The starting design is a nanobody (VHH) directed at a response regulator transcription factor from unclassified Roseateles, possibly a single domain of it. All structures and binding outcomes described here are computed, not measured.

Target sequence: MASVIVIDEDEPVRALLAEWLAAAGHDVVLAQRGASGGGTAVALVVIDLPRPRERGAALLAPLRVAWPGVRIVGLSTQLRASLPPGSPLLRELGLARLLAKPCTRAELLAAVDAALHPR

Starting design: QVQLVESGGGLVQAGGSLRLSCAASGYTDSILVMGWFRQAPGKEREGVAAMNVGTGFTLYADSVKGRFTISRDKGKNTVYLQMDSLKPEDTATYYCAAFRLNPSNSFEFQWGQGTQVTVSS

Computed backbone of the complex, before any changes:
Amino acid sequence: MASVIVIDEDEPVRALLAEWLAAAGHDVVLAQRGASGGGTAVALVVIDLPRPRERGAALLAPLRVAWPGVRIVGLSTQLRASLPPGSPLLRELGLARLLAKPCTRAELLAAVDAALHPR
Amino acid sequence: QVQLVESGGGLVQAGGSLRLSCAASGYTDSILVMGWFRQAPGKEREGVAAMNVGTGFTLYADSVKGRFTISRDKGKNTVYLQMDSLKPEDTATYYCAAFRLNPSNSFEFQWGQGTQVTVSS
């Protein structure tokens, strides 16, 4: 069973996103204490990216080291509209999708489904 | 909570080598990733190399692949950056970083004070 982690400093938003994902059947996991041997298979990270162009690469690189092969869906208030699939910024940052905040439940779940079902 | 101390910087001629060290102390059990970033004057800080402290998996910036190697001691509290075939463009302040994901799913970076690496042509 693969798990989803939600990373957002805004606790009410983080809780809402986790609730939507859990209600859709995803296993939303709290971060593990300690780094030694407590590994959980993480398939997907949903992460808030306040400044994706300026700071996104630095924020995202540790995730790929922590969970090799993980897929990443970003959210950002900096965007007026979600980036279309194939946008250059997605490839530059290694994101499956980048959504504008606020997003709807349907938008989040569609992005997560697309990230988990590569073609 | 986590303190990071870098050492090993200095002046070296192009083509030379340096080895940086970063010792971590305090609440180190919460660290997922340790790594190295660098910042040249007037430029944005960029990631150089990182290691998953639990599994040993590593990732490198394209500009340093094949020249730099991140490693750790068996105690897992010290990571190293072996820098070979140094170029003038590697000149920067090098920062050790520890990445922690706390129980509230918030990212926490802890940074060292930095060590200067200068590569003369």

Residues are numbered sequentially along each chain, and all mutations are in the binder. The nanobody sits mainly on a target helix, with its Val33, Ala50, Asn52, Phe57 and Leu59 gathered around target Val65. In CDR3, Phe99 and Phe109 cover target Pro62, while Phe107 reaches Ile7 on a target strand.

## Step 1

Thr58→Ala, Asn105→Gly and Ser106→Trp are made together. Thr58 in CDR2 has no lasting contact, and the two CDR3 residues graze the target around Arg14. All told, the variant is predicted to bind more strongly and becomes the working design. Gly105 brushes target Leu30, and Trp106 target Asp8 and Arg14, contacts too faint to explain the gain.

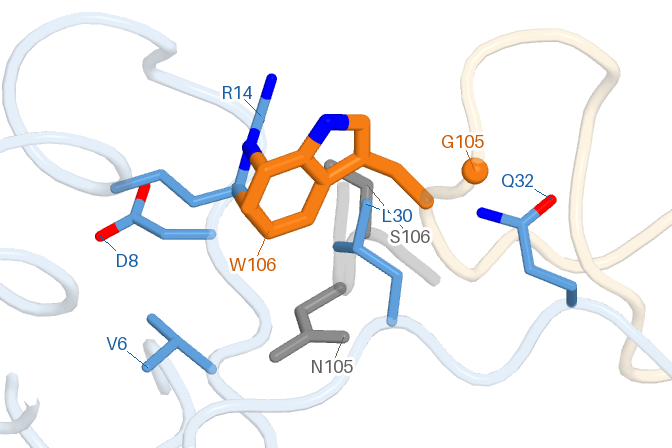
Asn105→Gly and Ser106→Trp near target Asp8, Arg14 and Leu30, with old side chains gray, new ones orange and target residues blue. Only one of the repeated predictions is pictured each time, with dashes for its possible hydrogen bonds; some don't hold up in repeat predictions, and the text doesn't count them.

## Step 2

Ile31→Arg changes a noncontacting CDR1 residue, while Phe57→Met and Leu59→Met replace CDR2 side chains resting on target Val65. Checked in silico, this looks like a large downgrade. No reliable pose emerges, perhaps because flexible methionines cover the helix less snugly.

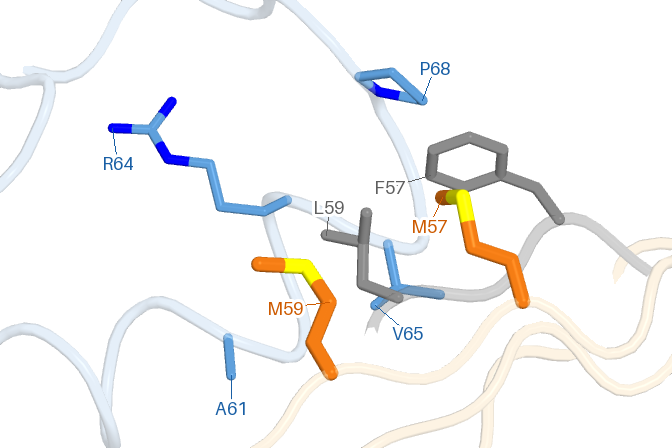
Phe57→Met and Leu59→Met near target Arg64, Val65 and Pro68.

## Step 3

Leu101→Ile alters a CDR3 contact with target Ala31. Next to the working design, the variant is predicted to bind about equally well and is not kept. Isoleucine retains the contact, suggesting that branching matters little here.

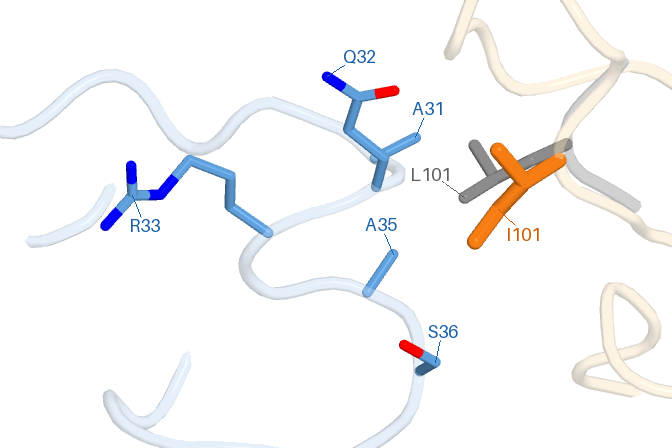
Leu101→Ile near target Ala31 and Ala35.

## Step 4

Phe99→Leu removes a ring lying against target Pro62 and Leu63. Overall, modelled binding is weaker, and the binder's placement is uncertain. In this setting, the smaller leucine may fill the space less well.

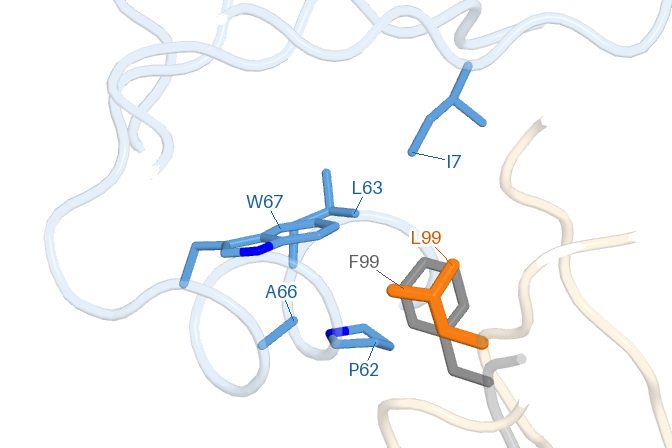
Phe99→Leu near target Pro62, Leu63 and Trp67.

## Step 5

Leu32→Phe, Asn52→Arg, Gly54→Ala and Phe107→Met are combined. Leu32 meets target Trp67, Asn52 hydrogen-bonds to the target backbone at Val65 and Ala66, Phe107 meets target Ile7, and Gly54 has no regular partner. In silico, binding looks much worse, with no dependable pose. Losing the asparagine's hydrogen bonds is one possible cause.

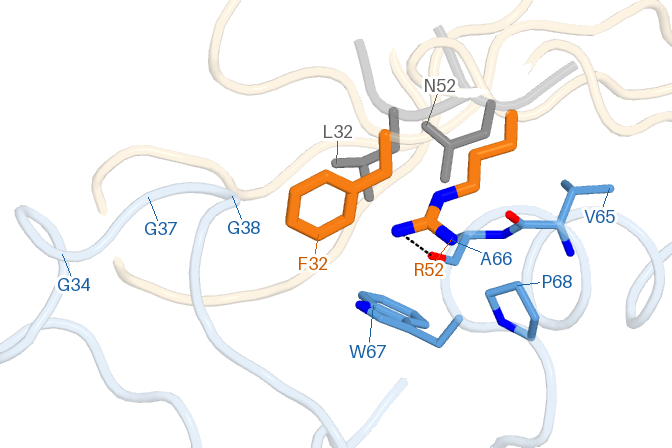
Asn52→Arg and Leu32→Phe near target Val65, Ala66 and Trp67.

## Step 6

Pro103→Arg changes a CDR3 residue with no sustained contact. Beside the working design, predicted binding is about the same, so proline stays. Arg103 skims target Arg14, Ala31 and Gln32, and Trp106 gains a hydrogen bond to target Glu9, apparently without net benefit.

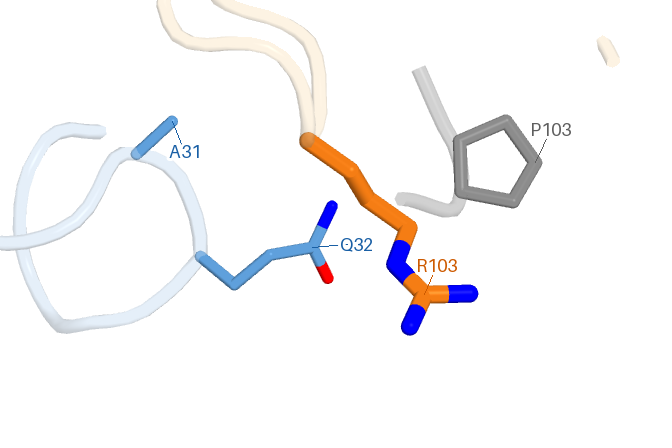
Pro103→Arg near target Ala31 and Gln32.

## Step 7

Trp106→Phe shrinks a ring that only brushes target Asp8 and Arg14. All told, the variant is expected to bind no differently and is set aside. The pose shifts, bringing Phe106 against target Arg14 and Phe99 against target Trp67. Tryptophan seems dispensable at this stage.

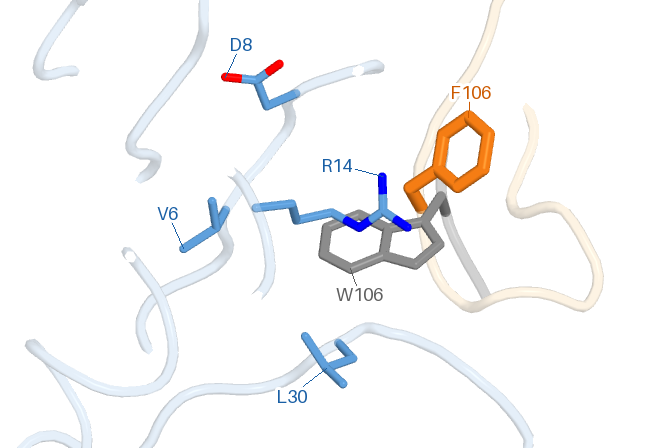
Trp106→Phe near target Asp8 and Arg14.

## Step 8

Phe57→Tyr, Leu101→Val and Trp106→Val alter contacts with target Val65 and Pro68, Ala31 and, faintly, Arg14, respectively. Checked in silico, the set looks like a wash and is dropped. In a shifted pose, Tyr57 and Val101 keep their partners and Val106 leans on target Arg14, so the replacements probably do similar work.

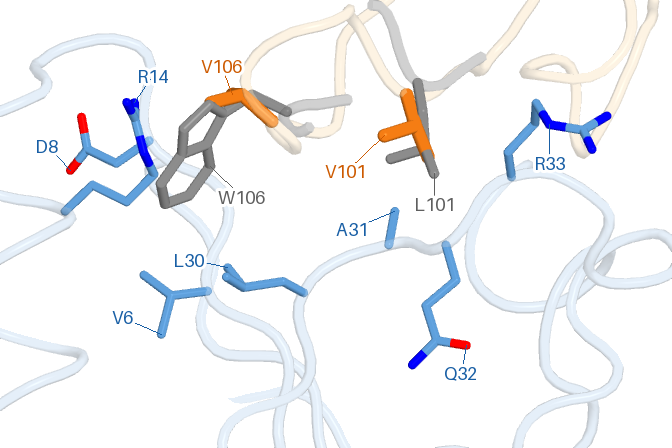
Trp106→Val and Leu101→Val near target Arg14, Leu30 and Ala31.

## Step 9

Val53→Ile, Phe57→Gly and Trp106→Ser come together. Of the old residues, only Phe57 makes firm contact, with target Val65 and Pro68. Against the working design, predicted binding is worse. The pose is unresolved, plausibly because glycine leaves that hydrophobic patch bare, though no mutation is isolated.

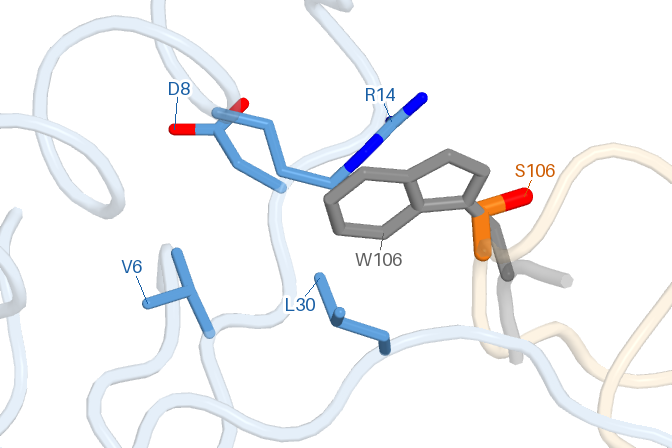
Trp106→Ser near target Asp8, Arg14 and Leu30.

## Step 10

Leu59→Ile reshapes a side chain on target Val65. On balance, computed binding is essentially unchanged, and leucine stays. Isoleucine holds the same contact, suggesting that either isomer fits.

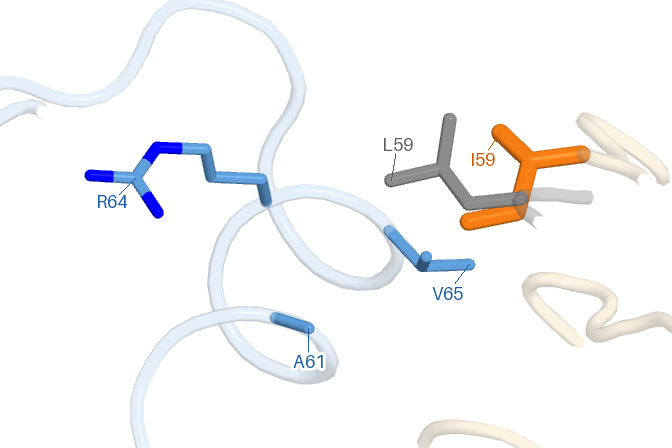
Leu59→Ile near target Ala61, Arg64 and Val65.

## Step 11

Ser30→Gly and Val33→Ala in CDR1 accompany Phe99→Leu and Phe107→Tyr in CDR3. Ser30 has no steady partner; Val33 touches target Val65 and Ala66, Phe99 target Pro62 and Leu63, and Phe107 target Ile7. In silico, this looks like an upgrade, and all four are carried forward.

The pose shifts: Ala33, Phe37 and Ala50 meet target Pro62, Leu99 adds target Trp67, and Tyr107 adds target Ile5 and Trp67. Asn52 loses its bond to target Ala66. Since Phe99→Leu alone is unfavorable, its effect probably depends on its companions, with smaller side chains together letting the helix reseat.

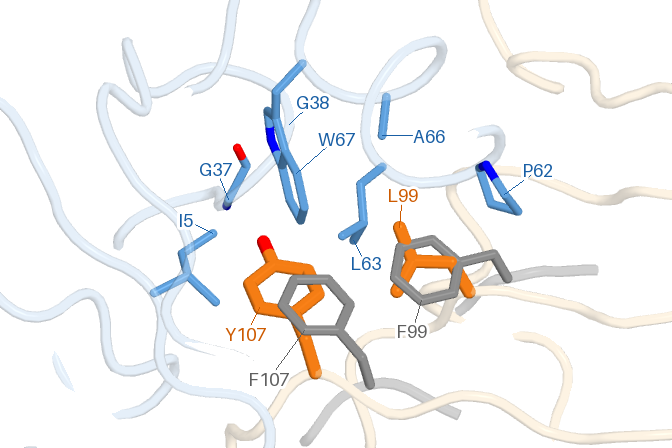
Phe107→Tyr and Phe99→Leu near target Ile5, Pro62, Leu63 and Trp67.

## Step 12

Leu59→Phe enlarges a residue now lying on target Arg64 and Val65. Next to the working design, the variant is predicted to bind worse. Phe59 meets target Ala61 instead, and Phe57 loses target Pro68, suggesting that the ring is too bulky here.

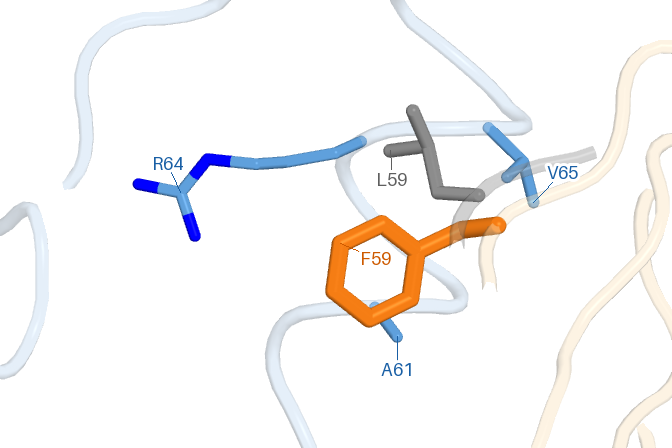
Leu59→Phe near target Ala61, Arg64 and Val65.

## Step 13

Leu101→Ala trims a side chain resting on target Ala31. All told, modelled binding is stronger, and the mutation is kept. Ala101 hardly reaches that residue, but Gly105 now forms a backbone-to-backbone hydrogen bond with it. Alanine may allow a closer approach of the loop than larger side chains do.

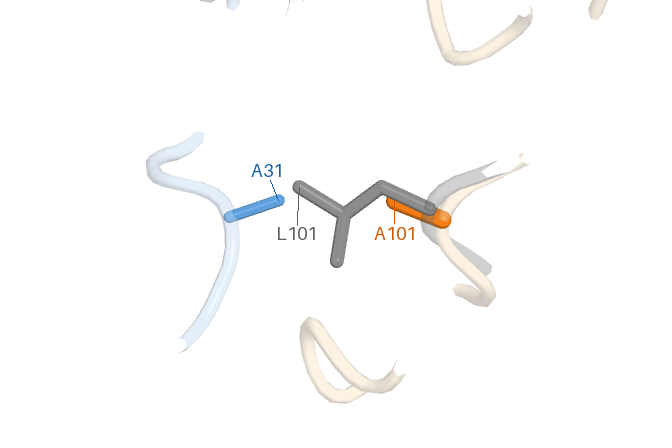
Leu101→Ala beside target Ala31.

## Step 14

Phe57→Trp, Gly105→Val and Trp106→Lys are combined. Phe57 covers target Val65 and Pro68, Gly105 bonds to target Ala31, and Trp106 now nestles among target Arg14, Ala18, Val28 and Leu30. Checked in silico, this looks like a severe downgrade, without a trustworthy pose. Valine may strain the loop, and lysine may be repelled by target Arg14.

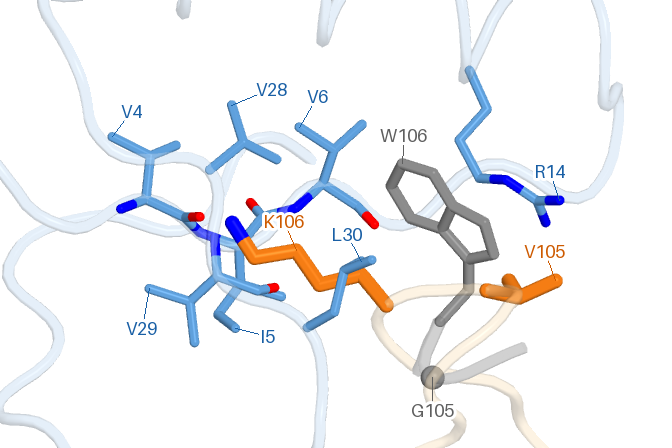
Trp106→Lys and Gly105→Val, overlaid on the earlier pose, near target Arg14, Val28 and Leu30.

## Step 15

Tyr107→Lys replaces a ring contacting target Ile5, Ile7, Ala31 and Trp67. Relative to the working design, predicted binding is far worse, and no pose is well defined. This hydrophobic site probably favors an aromatic ring and cannot accommodate a charge.

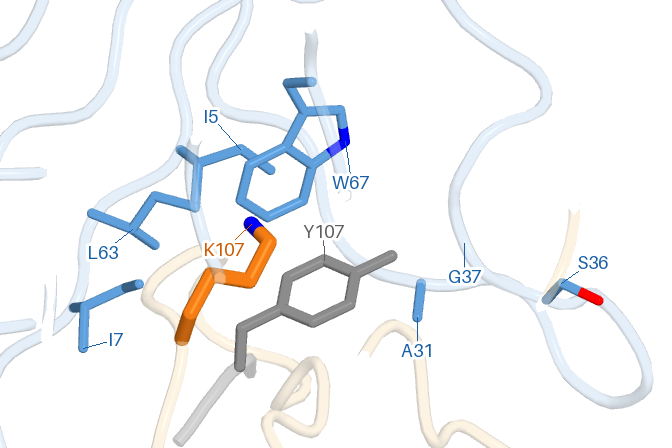
Tyr107→Lys, overlaid on the earlier pose, near target Ile5, Ile7 and Trp67.

## Step 16

Leu32→Tyr, Asn102→Lys and Phe109→Trp are made together. Leu32 lies on target Ala66 and Trp67, Asn102 grazes target Arg14, and Phe109 covers target Leu59, Pro62 and Leu63. Overall, the variant is expected to bind much more weakly. It cannot be placed reliably; crowding by larger rings or repulsion from target Arg14 could be responsible.

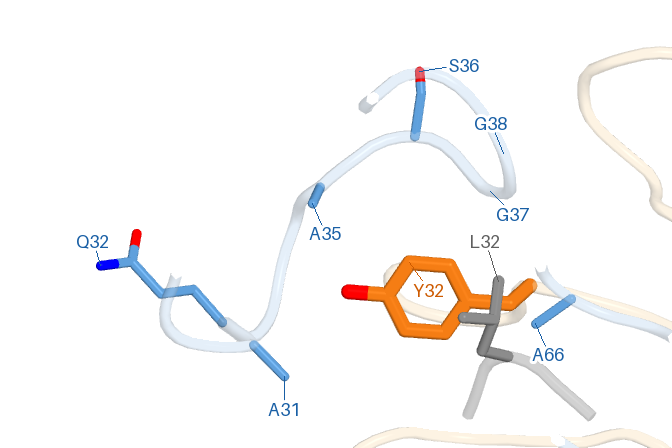
Leu32→Tyr near target Gly37 and Ala66.

## Step 17

Leu32→Asn puts a polar group at the CDR1 contact with target Ala66 and Trp67. In silico, this looks like a downgrade. Asn32 only brushes target Ala66, pointing to lost hydrophobic packing as the likely cause.

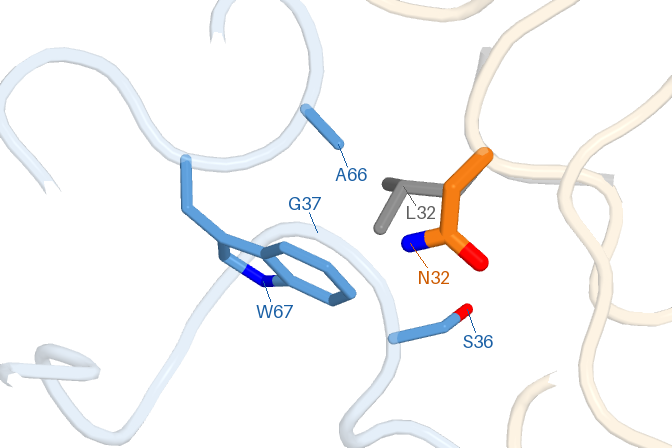
Leu32→Asn near target Ala66 and Trp67.

## Step 18

Ala33→Ile and Ala50→Met enlarge residues facing target Pro62, while Trp106→Asp removes the ring beside target Arg14 and Leu30. Next to the working design, predicted binding is far worse. The pose is different: Ile33 meets target Ile7, Met50 meets target Trp67, and Asp106 forms salt bridges with target Arg51 and Arg55. Added bulk may displace the helix, and the salt bridges apparently fail to compensate.

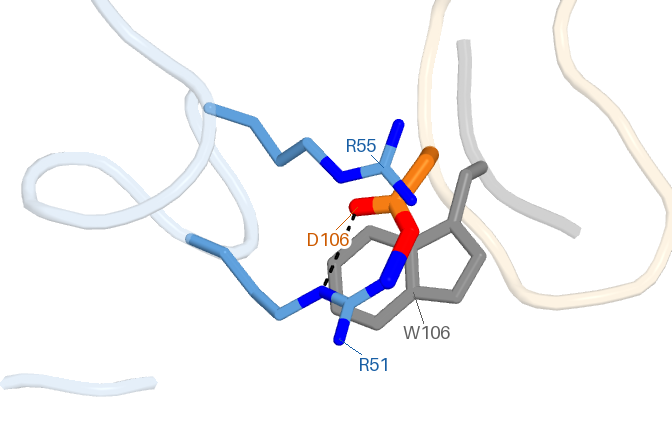
Trp106→Asp near target Arg51 and Arg55.

## Final design

The best design, from step 13, is predicted to bind far better than the start. It carries Ser30→Gly, Val33→Ala, Thr58→Ala, Phe99→Leu, Leu101→Ala, Asn105→Gly, Ser106→Trp and Phe107→Tyr.

Final sequence: QVQLVESGGGLVQAGGSLRLSCAASGYTDGILAMGWFRQAPGKEREGVAAMNVGTGFALYADSVKGRFTISRDKGKNTVYLQMDSLKPEDTATYYCAALRANPSGWYEFQWGQGTQVTVSS

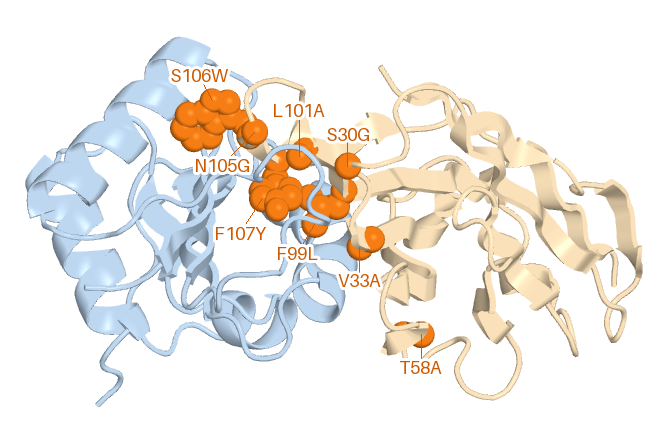
The final complex, with the target pale blue, the binder pale orange and side chains that differ from the start as orange spheres.

The predictions favor close hydrophobic packing around target Pro62, Val65 and Trp67. On the binder, this means small residues at 33 and 50, aliphatic ones at 32 and 59, phenylalanines at 37, 57 and 109, and Leu99 in the company of Ala33 and Tyr107. Aromatic Tyr107 covers target Ile5 and Ile7, and Trp106 covers the patch around target Arg14 and Leu30. Asn52 and Gly105 bond to the target backbone, the latter apparently helped by a small residue at 101.

The predictions disfavor lysine at binder position 107, asparagine at 32 and phenylalanine at 59. Less certainly, because those mutations come in groups, they also argue against stripping the ring from 57, placing a charge at 106, or adding bulk at 32, 33, 50, 52, 105 or 109.